# Mutating a minibinder against acyl carrier protein

The target is acyl carrier protein from Bacillota: MVFEKIAAMLAEKLECDAAEIKMDTEFGTLGIDSLDVMELLMNLEEELGTEIEMGENKVNTVGDLVKLIEEKQA

The starting minibinder is: SLQEARRFIRDFLFTRTIPRIKELIRQGASDAEIERVIQEAQSALKQLVEPRDHRPVDYQIGKLRFLVFQQ

Folding the sequences together gives this model.
Amino acid sequence: MVFEKIAAMLAEKLECDAAEIKMDTEFGTLGIDSLDVMELLMNLEEELGTEIEMGENKVNTVGDLVKLIEEKQA
Amino acid sequence: SLQEARRFIRDFLFTRTIPRIKELIRQGASDAEIERVIQEAQSALKQLVEPRDHRPVDYQIGKLRFLVFQQ
């Protein structure tokens, strides 16, 4: 659910097929910079109606972001 | 409300702060200049929101700073 939502958002931004995006896909290989990740995160917080805490977790891959969000939804 | 404060902070960062940082990066600005912009946004937001919402400001600014400088 969360992964598919993130993959769709990225596919729309990059104008690519969502099937090309995987849990281990690094944002850097997609050309997504830190500001793009911040924007994605803020958009997700608004859509989910909650605050997503990062703690000290690095967000380098799509899966990193998925795990971060899923921990908040448990 | 807290939800209204979070939306205000997000809109401020989306429309003012992030575009300014993107421009600075494109111009080859130093990390110090980018940090200054982040600090200016934090201060401006604290002047625009109620004191009870300063913690949400610090929280979003902290995420921005962490993401910008993590690599």

Every structure and outcome here reflects how a prediction model sees the interface, and none is a laboratory measurement.

1. With the starting design as the template, what does the binder mutation Q70N do? It leaves predicted binding about the same, and the template stays. Q70, in helix 3, hydrogen bonds to the backbone of target V59, whereas the shorter asparagine only grazes target K58. Binder R6 also loses a salt bridge to target E51. Binder Q71 takes over the bond to V59, which may offset the losses.

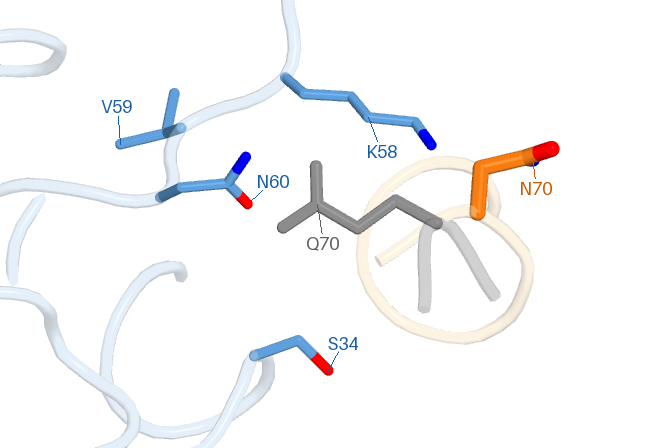
Q70N beside target S34, K58, V59 and N60, with the old side chain in gray, the new one in orange and target residues in blue. These views use one predicted model apiece and draw its polar contacts as dashes; the text counts only contacts that most of the models share.

2. How does F14V, in helix 1, fare? Predicted binding is essentially unchanged, and the mutation is not kept. The phenylalanine lies against target E39, M42 and N43. Valine reaches only E39, and binder K22 loses its salt bridge to that residue. The broad contact made by the ring therefore seems dispensable.

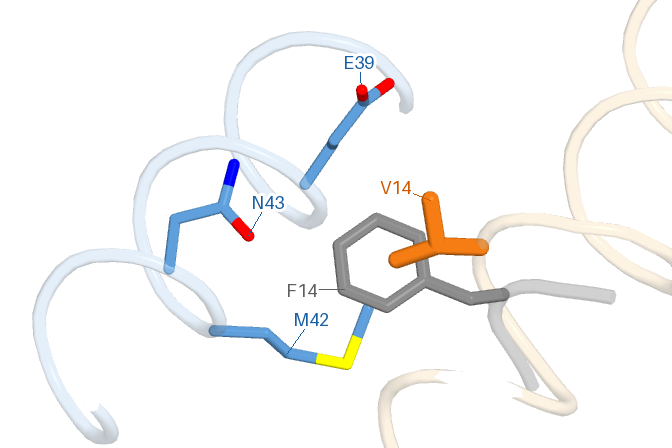
F14V with target E39, M42 and N43.

3. What follows from V68Q in helix 3? There is no clear change in predicted binding, so V68 stays. A nonpolar contact with target L35 gives way to a hydrogen bond with target S34, and the two may be of similar worth.

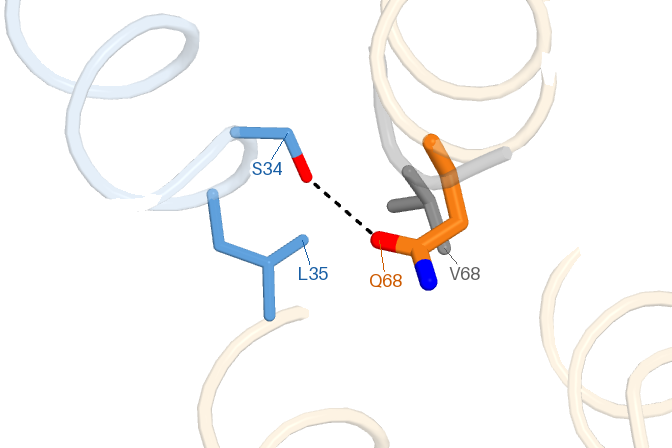
V68Q next to target S34 and L35.

4. What is the effect of K22I in helix 1? It is predicted to weaken binding and is set aside. Lysine rests against target L35 while its charged tip pairs with target D36 and E39. The isoleucine cannot be placed with confidence, but it has no charge to offer these acids, so lost salt bridges are a likely cause.

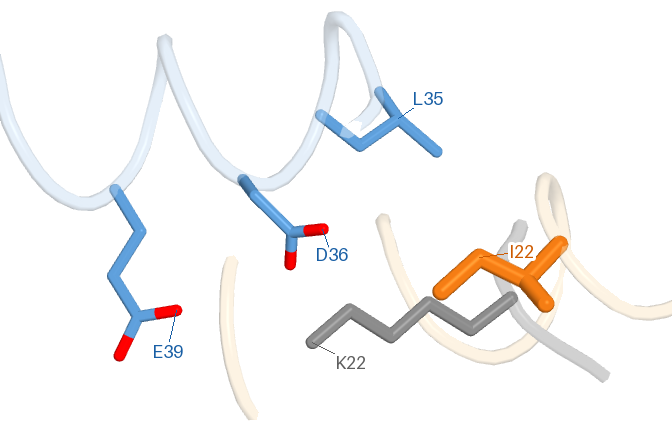
K22I with target L35, D36 and E39.

5. How does L13Y, also in helix 1, compare with the template? Binding is predicted to weaken, and L13 remains. Leucine makes a hydrophobic contact with target M42. A larger ring with a polar tip may fit poorly there, although the tyrosine's modelled position is too uncertain to show this.

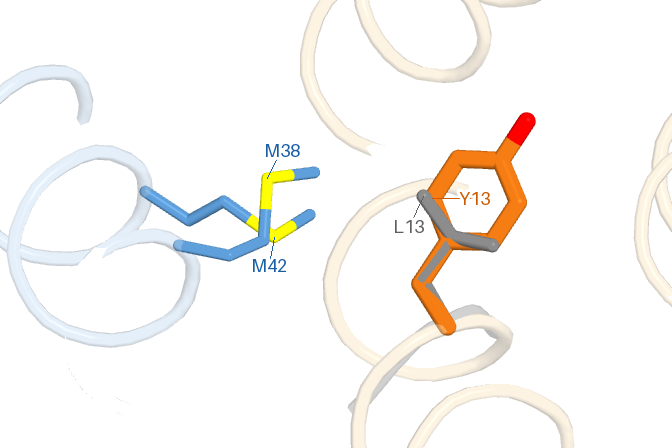
L13Y near target M38 and M42.

6. What happens with Y59N in helix 3? This mutation is predicted to strengthen binding, and it enters the template. Tyrosine lies along target E51 and E53 and hydrogen bonds to the backbone of target I52 and E53. Asparagine gives up most of this, touching E51 and forming a hydrogen bond with it. A compact polar residue may suit this acidic loop, but the contacts alone do not explain the gain.

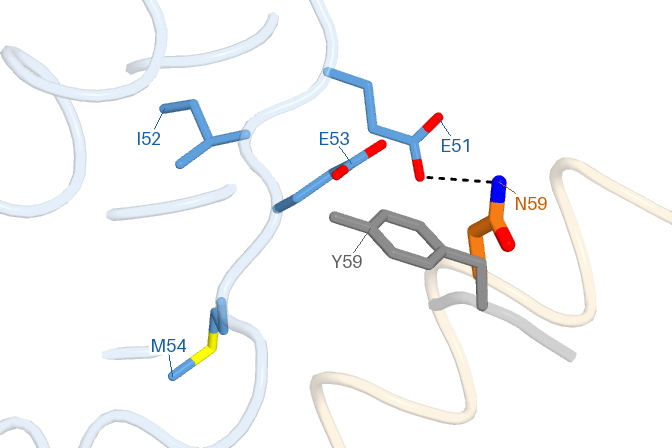
Y59N alongside target E51, I52, E53 and M54.

7. What if L67H, in helix 3, is combined with Q71I, at the binder's C-terminus? The pair is predicted to weaken binding greatly, and neither is kept. L67 nestles against target V37, M38 and M54, with a hydrogen bond from its backbone to target S34, while Q71 has no steady partner in this template. Neither new residue is placed reliably. Disruption of the hydrophobic patch is plausible, but this round cannot divide the blame.

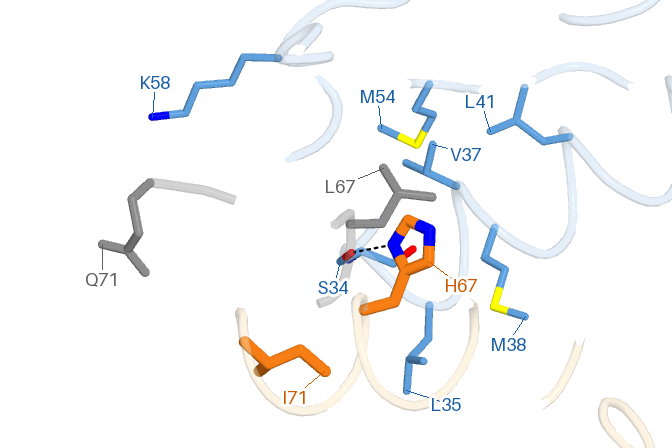
L67H and Q71I with target S34, L35, V37, M38, L41, M54 and K58.

8. What does L67K do as a single mutation? It sharply weakens predicted binding, so the template keeps its leucine. No dependable position emerges for the lysine. Since L67 covers the nonpolar side chains of target V37, M38 and M54, a reasonable inference is that this patch tolerates a charge poorly: burying one costs it favorable interactions with water.

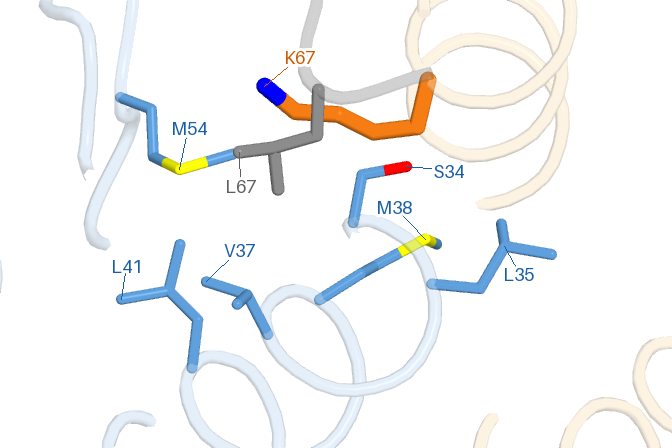
L67K among target S34, L35, V37, M38, L41 and M54.

9. How does the template respond to K22R? Binding is predicted to strengthen, and R22 is carried forward. Arginine preserves the contact with target L35 and the salt bridges to target D36 and E39, and adds a bridge to target D33. Its broad charged group probably spans this acidic cluster better than lysine's amine, a reading consistent with the cost of isoleucine in round 4. Elsewhere, binder L67 gains contact with target V59, and binder Q70 with target K58.

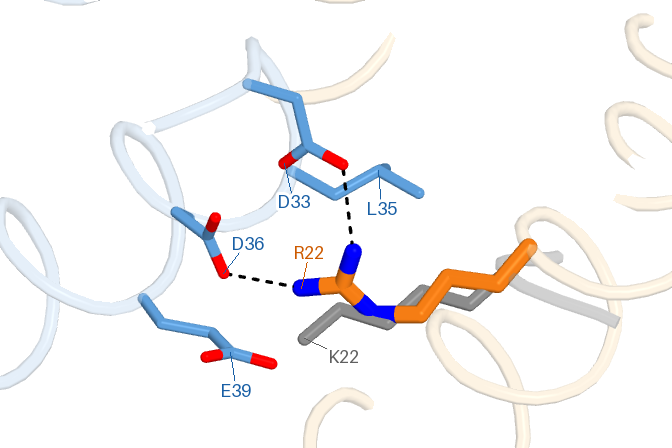
K22R with target D33, L35, D36 and E39.

10. What comes of making F14K and Q70N together? They are predicted to strengthen binding, and both join the template. K14 leaves target E39, still touches target M42 and now hydrogen bonds to target N43. N70 gives up glutamine's hydrogen bonds to target K58 and V59 and merely brushes K58. Binder Q3 gains a bond to the backbone of target G49, and binder R10 a salt bridge to target E45, while binder R6, L67 and Q71 lose contacts with target T50, V59 and K58, respectively. Q70N was neutral in round 1, which hints at a role for K14, but that template differed, so the credit stays with the pair.

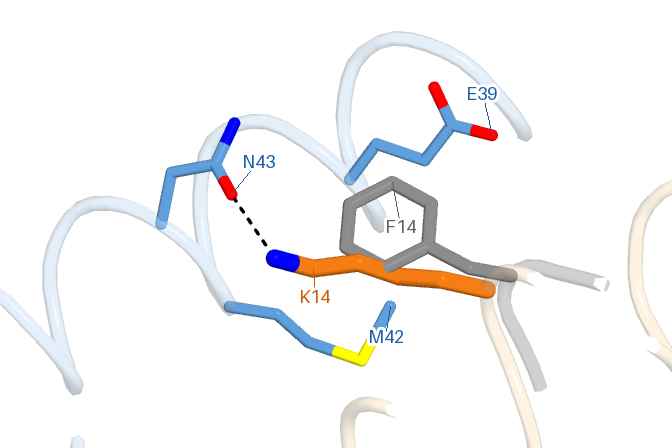
F14K beside target E39, M42 and N43.

11. Where does R7H, in helix 1, leave the design? Predicted binding holds roughly level, and R7 is retained. Histidine replaces the salt bridge to target E46 with a hydrogen bond and close packing. Binder R10 meanwhile trades its packing against E46 for a bond to the backbone of target T50. These exchanges appear to balance.

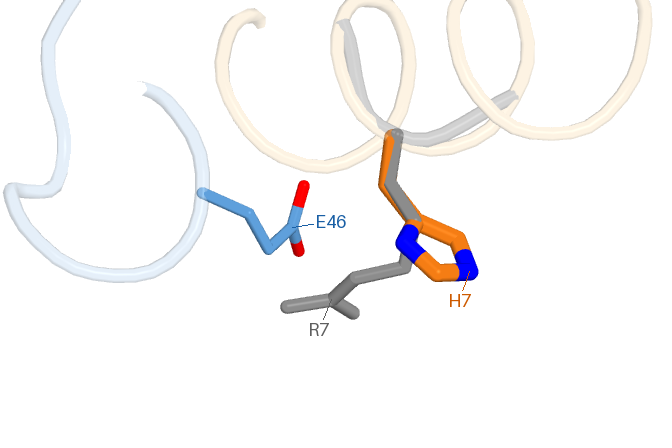
R7H with target E46.

12. What is the result of Q60R in helix 3? It is predicted to weaken binding and is dropped. Glutamine hydrogen bonds to target E45, whereas arginine forms salt bridges with target E45 and E51 and touches target M38. However, binder R10 loses its hold on E45, and binder Q3 its bond to target G49. The two arginines may compete for one acid, so that a local gain costs more elsewhere.

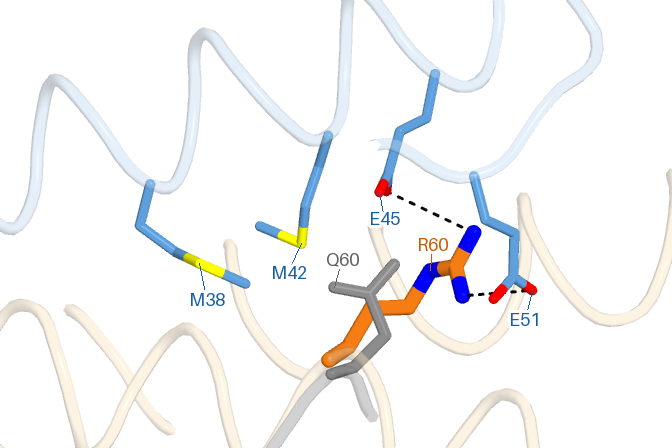
Q60R among target M38, M42, E45 and E51.

13. How does Q71I fare on its own? Predicted binding weakens greatly, and Q71 stays. In the current template, this glutamine lies against target K58 and V59 and hydrogen bonds to the V59 backbone. Isoleucine touches target S34 and V59, and binder K63 gains contact with target L41, but a hydrocarbon side chain cannot supply that bond. Its loss may contribute, though it does not obviously account for so large a drop.

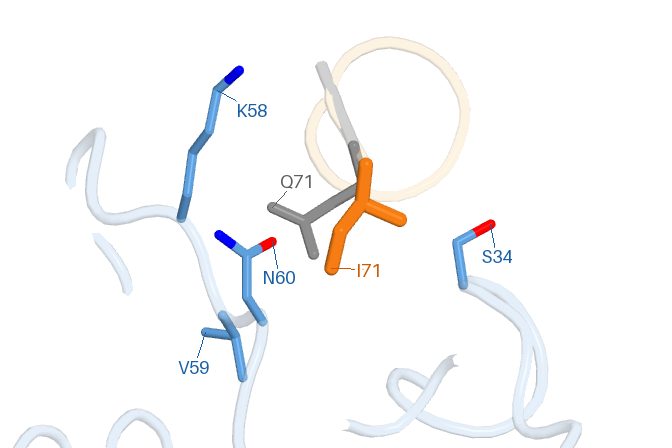
Q71I near target S34, K58, V59 and N60.

14. What does K14W bring? It is predicted to weaken binding, so the lysine remains. Tryptophan covers target E39, M42 and N43, much as phenylalanine did, but lacks lysine's hydrogen bond to N43. Taken with the neutral valine of round 2, this suggests that bulk earns little here and that a polar, positive tip better suits the acidic surroundings.

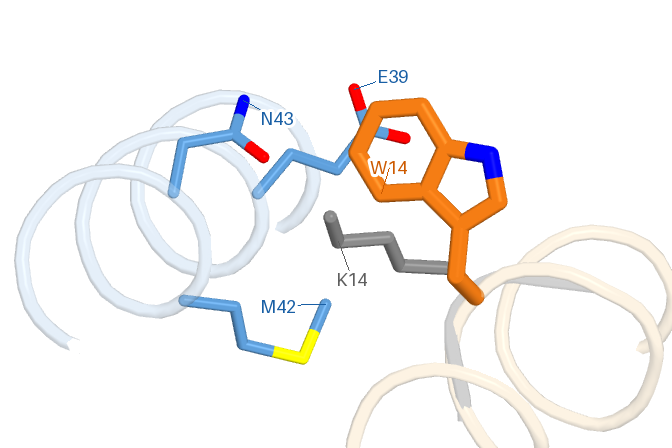
K14W with target E39, M42 and N43.

15. How does L13K affect the interface? It is predicted to weaken binding by a wide margin and is not adopted. Lysine touches target M42, as leucine does, but the surrounding network shifts. Target E51 exchanges binder N59 for binder Q60 and K63, and binder R10 loses its salt bridge to target E45. Together with L13Y, this points to a need for a moderately sized, nonpolar residue.

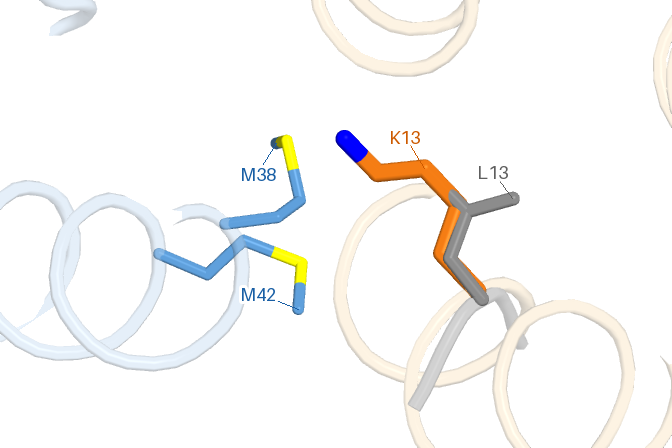
L13K beside target M38 and M42.

16. What changes with F66Y in helix 3? Predicted binding is much the same, and F66 is kept. Both rings lie against target M54, E56 and N57. Tyrosine adds a hydrogen bond to the E56 backbone but loses contact with target K58, apparently an even trade.

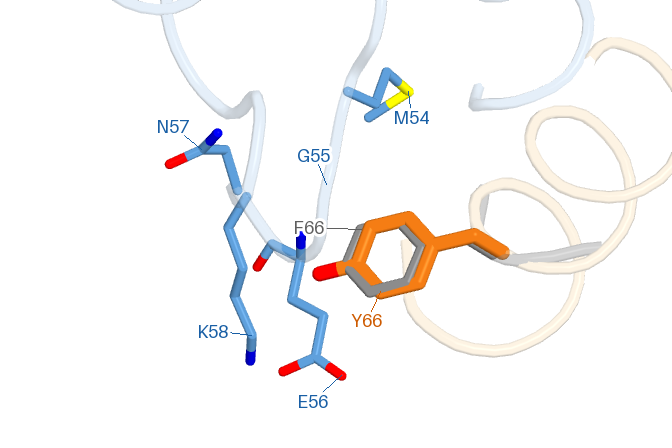
F66Y with target M54, G55, E56, N57 and K58.

The best design is the template from round 10, which carries F14K, K22R, Y59N and Q70N. Its interface is modelled with confidence, and it is predicted to bind far more strongly than the starting design.

Its sequence is: SLQEARRFIRDFLKTRTIPRIRELIRQGASDAEIERVIQEAQSALKQLVEPRDHRPVDNQIGKLRFLVFNQ

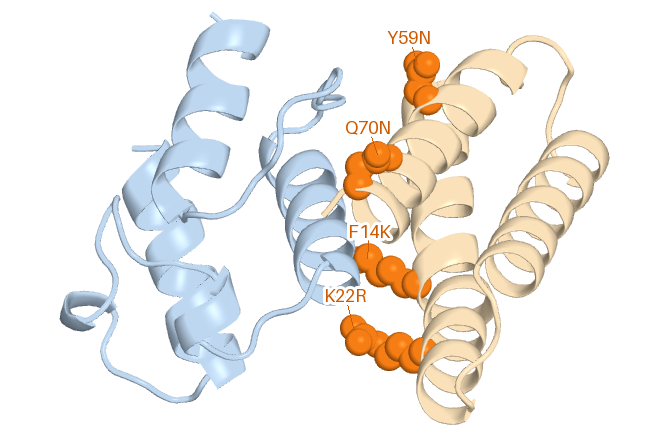
The whole final complex, with the target in pale blue, the binder in pale orange and the side chains that differ from the start as orange spheres.

Against this target, the predictions favor a hydrophobic center bordered by carefully placed positive and polar side chains. In the center, binder L67 covers target V37, M38 and M54, and binder L13 meets target M42. Leucine is preferred to every alternative tried at both. Binder I18 and I21 add contact with target L35, binder L64 with target M38, and either aromatic ring tried at binder position 66 with the target loop around M54.

Along the border, the predictions favor binder R22 facing target D33, D36 and E39, with binder R10 and K63 pairing with target E45. They also favor hydrogen bonding side chains: binder N59 for target E51, Q60 for target E45, Q71 for the backbone of target V59, and K14, introduced alongside N70, for target N43. Binder positions 7, 68 and 70 tolerate the mutations tried. The predictions argue against lysine at binder positions 13 and 67, tyrosine at 13, tryptophan at 14, isoleucine at 22 or 71, and arginine at 60, where the nearby target acids already have partners.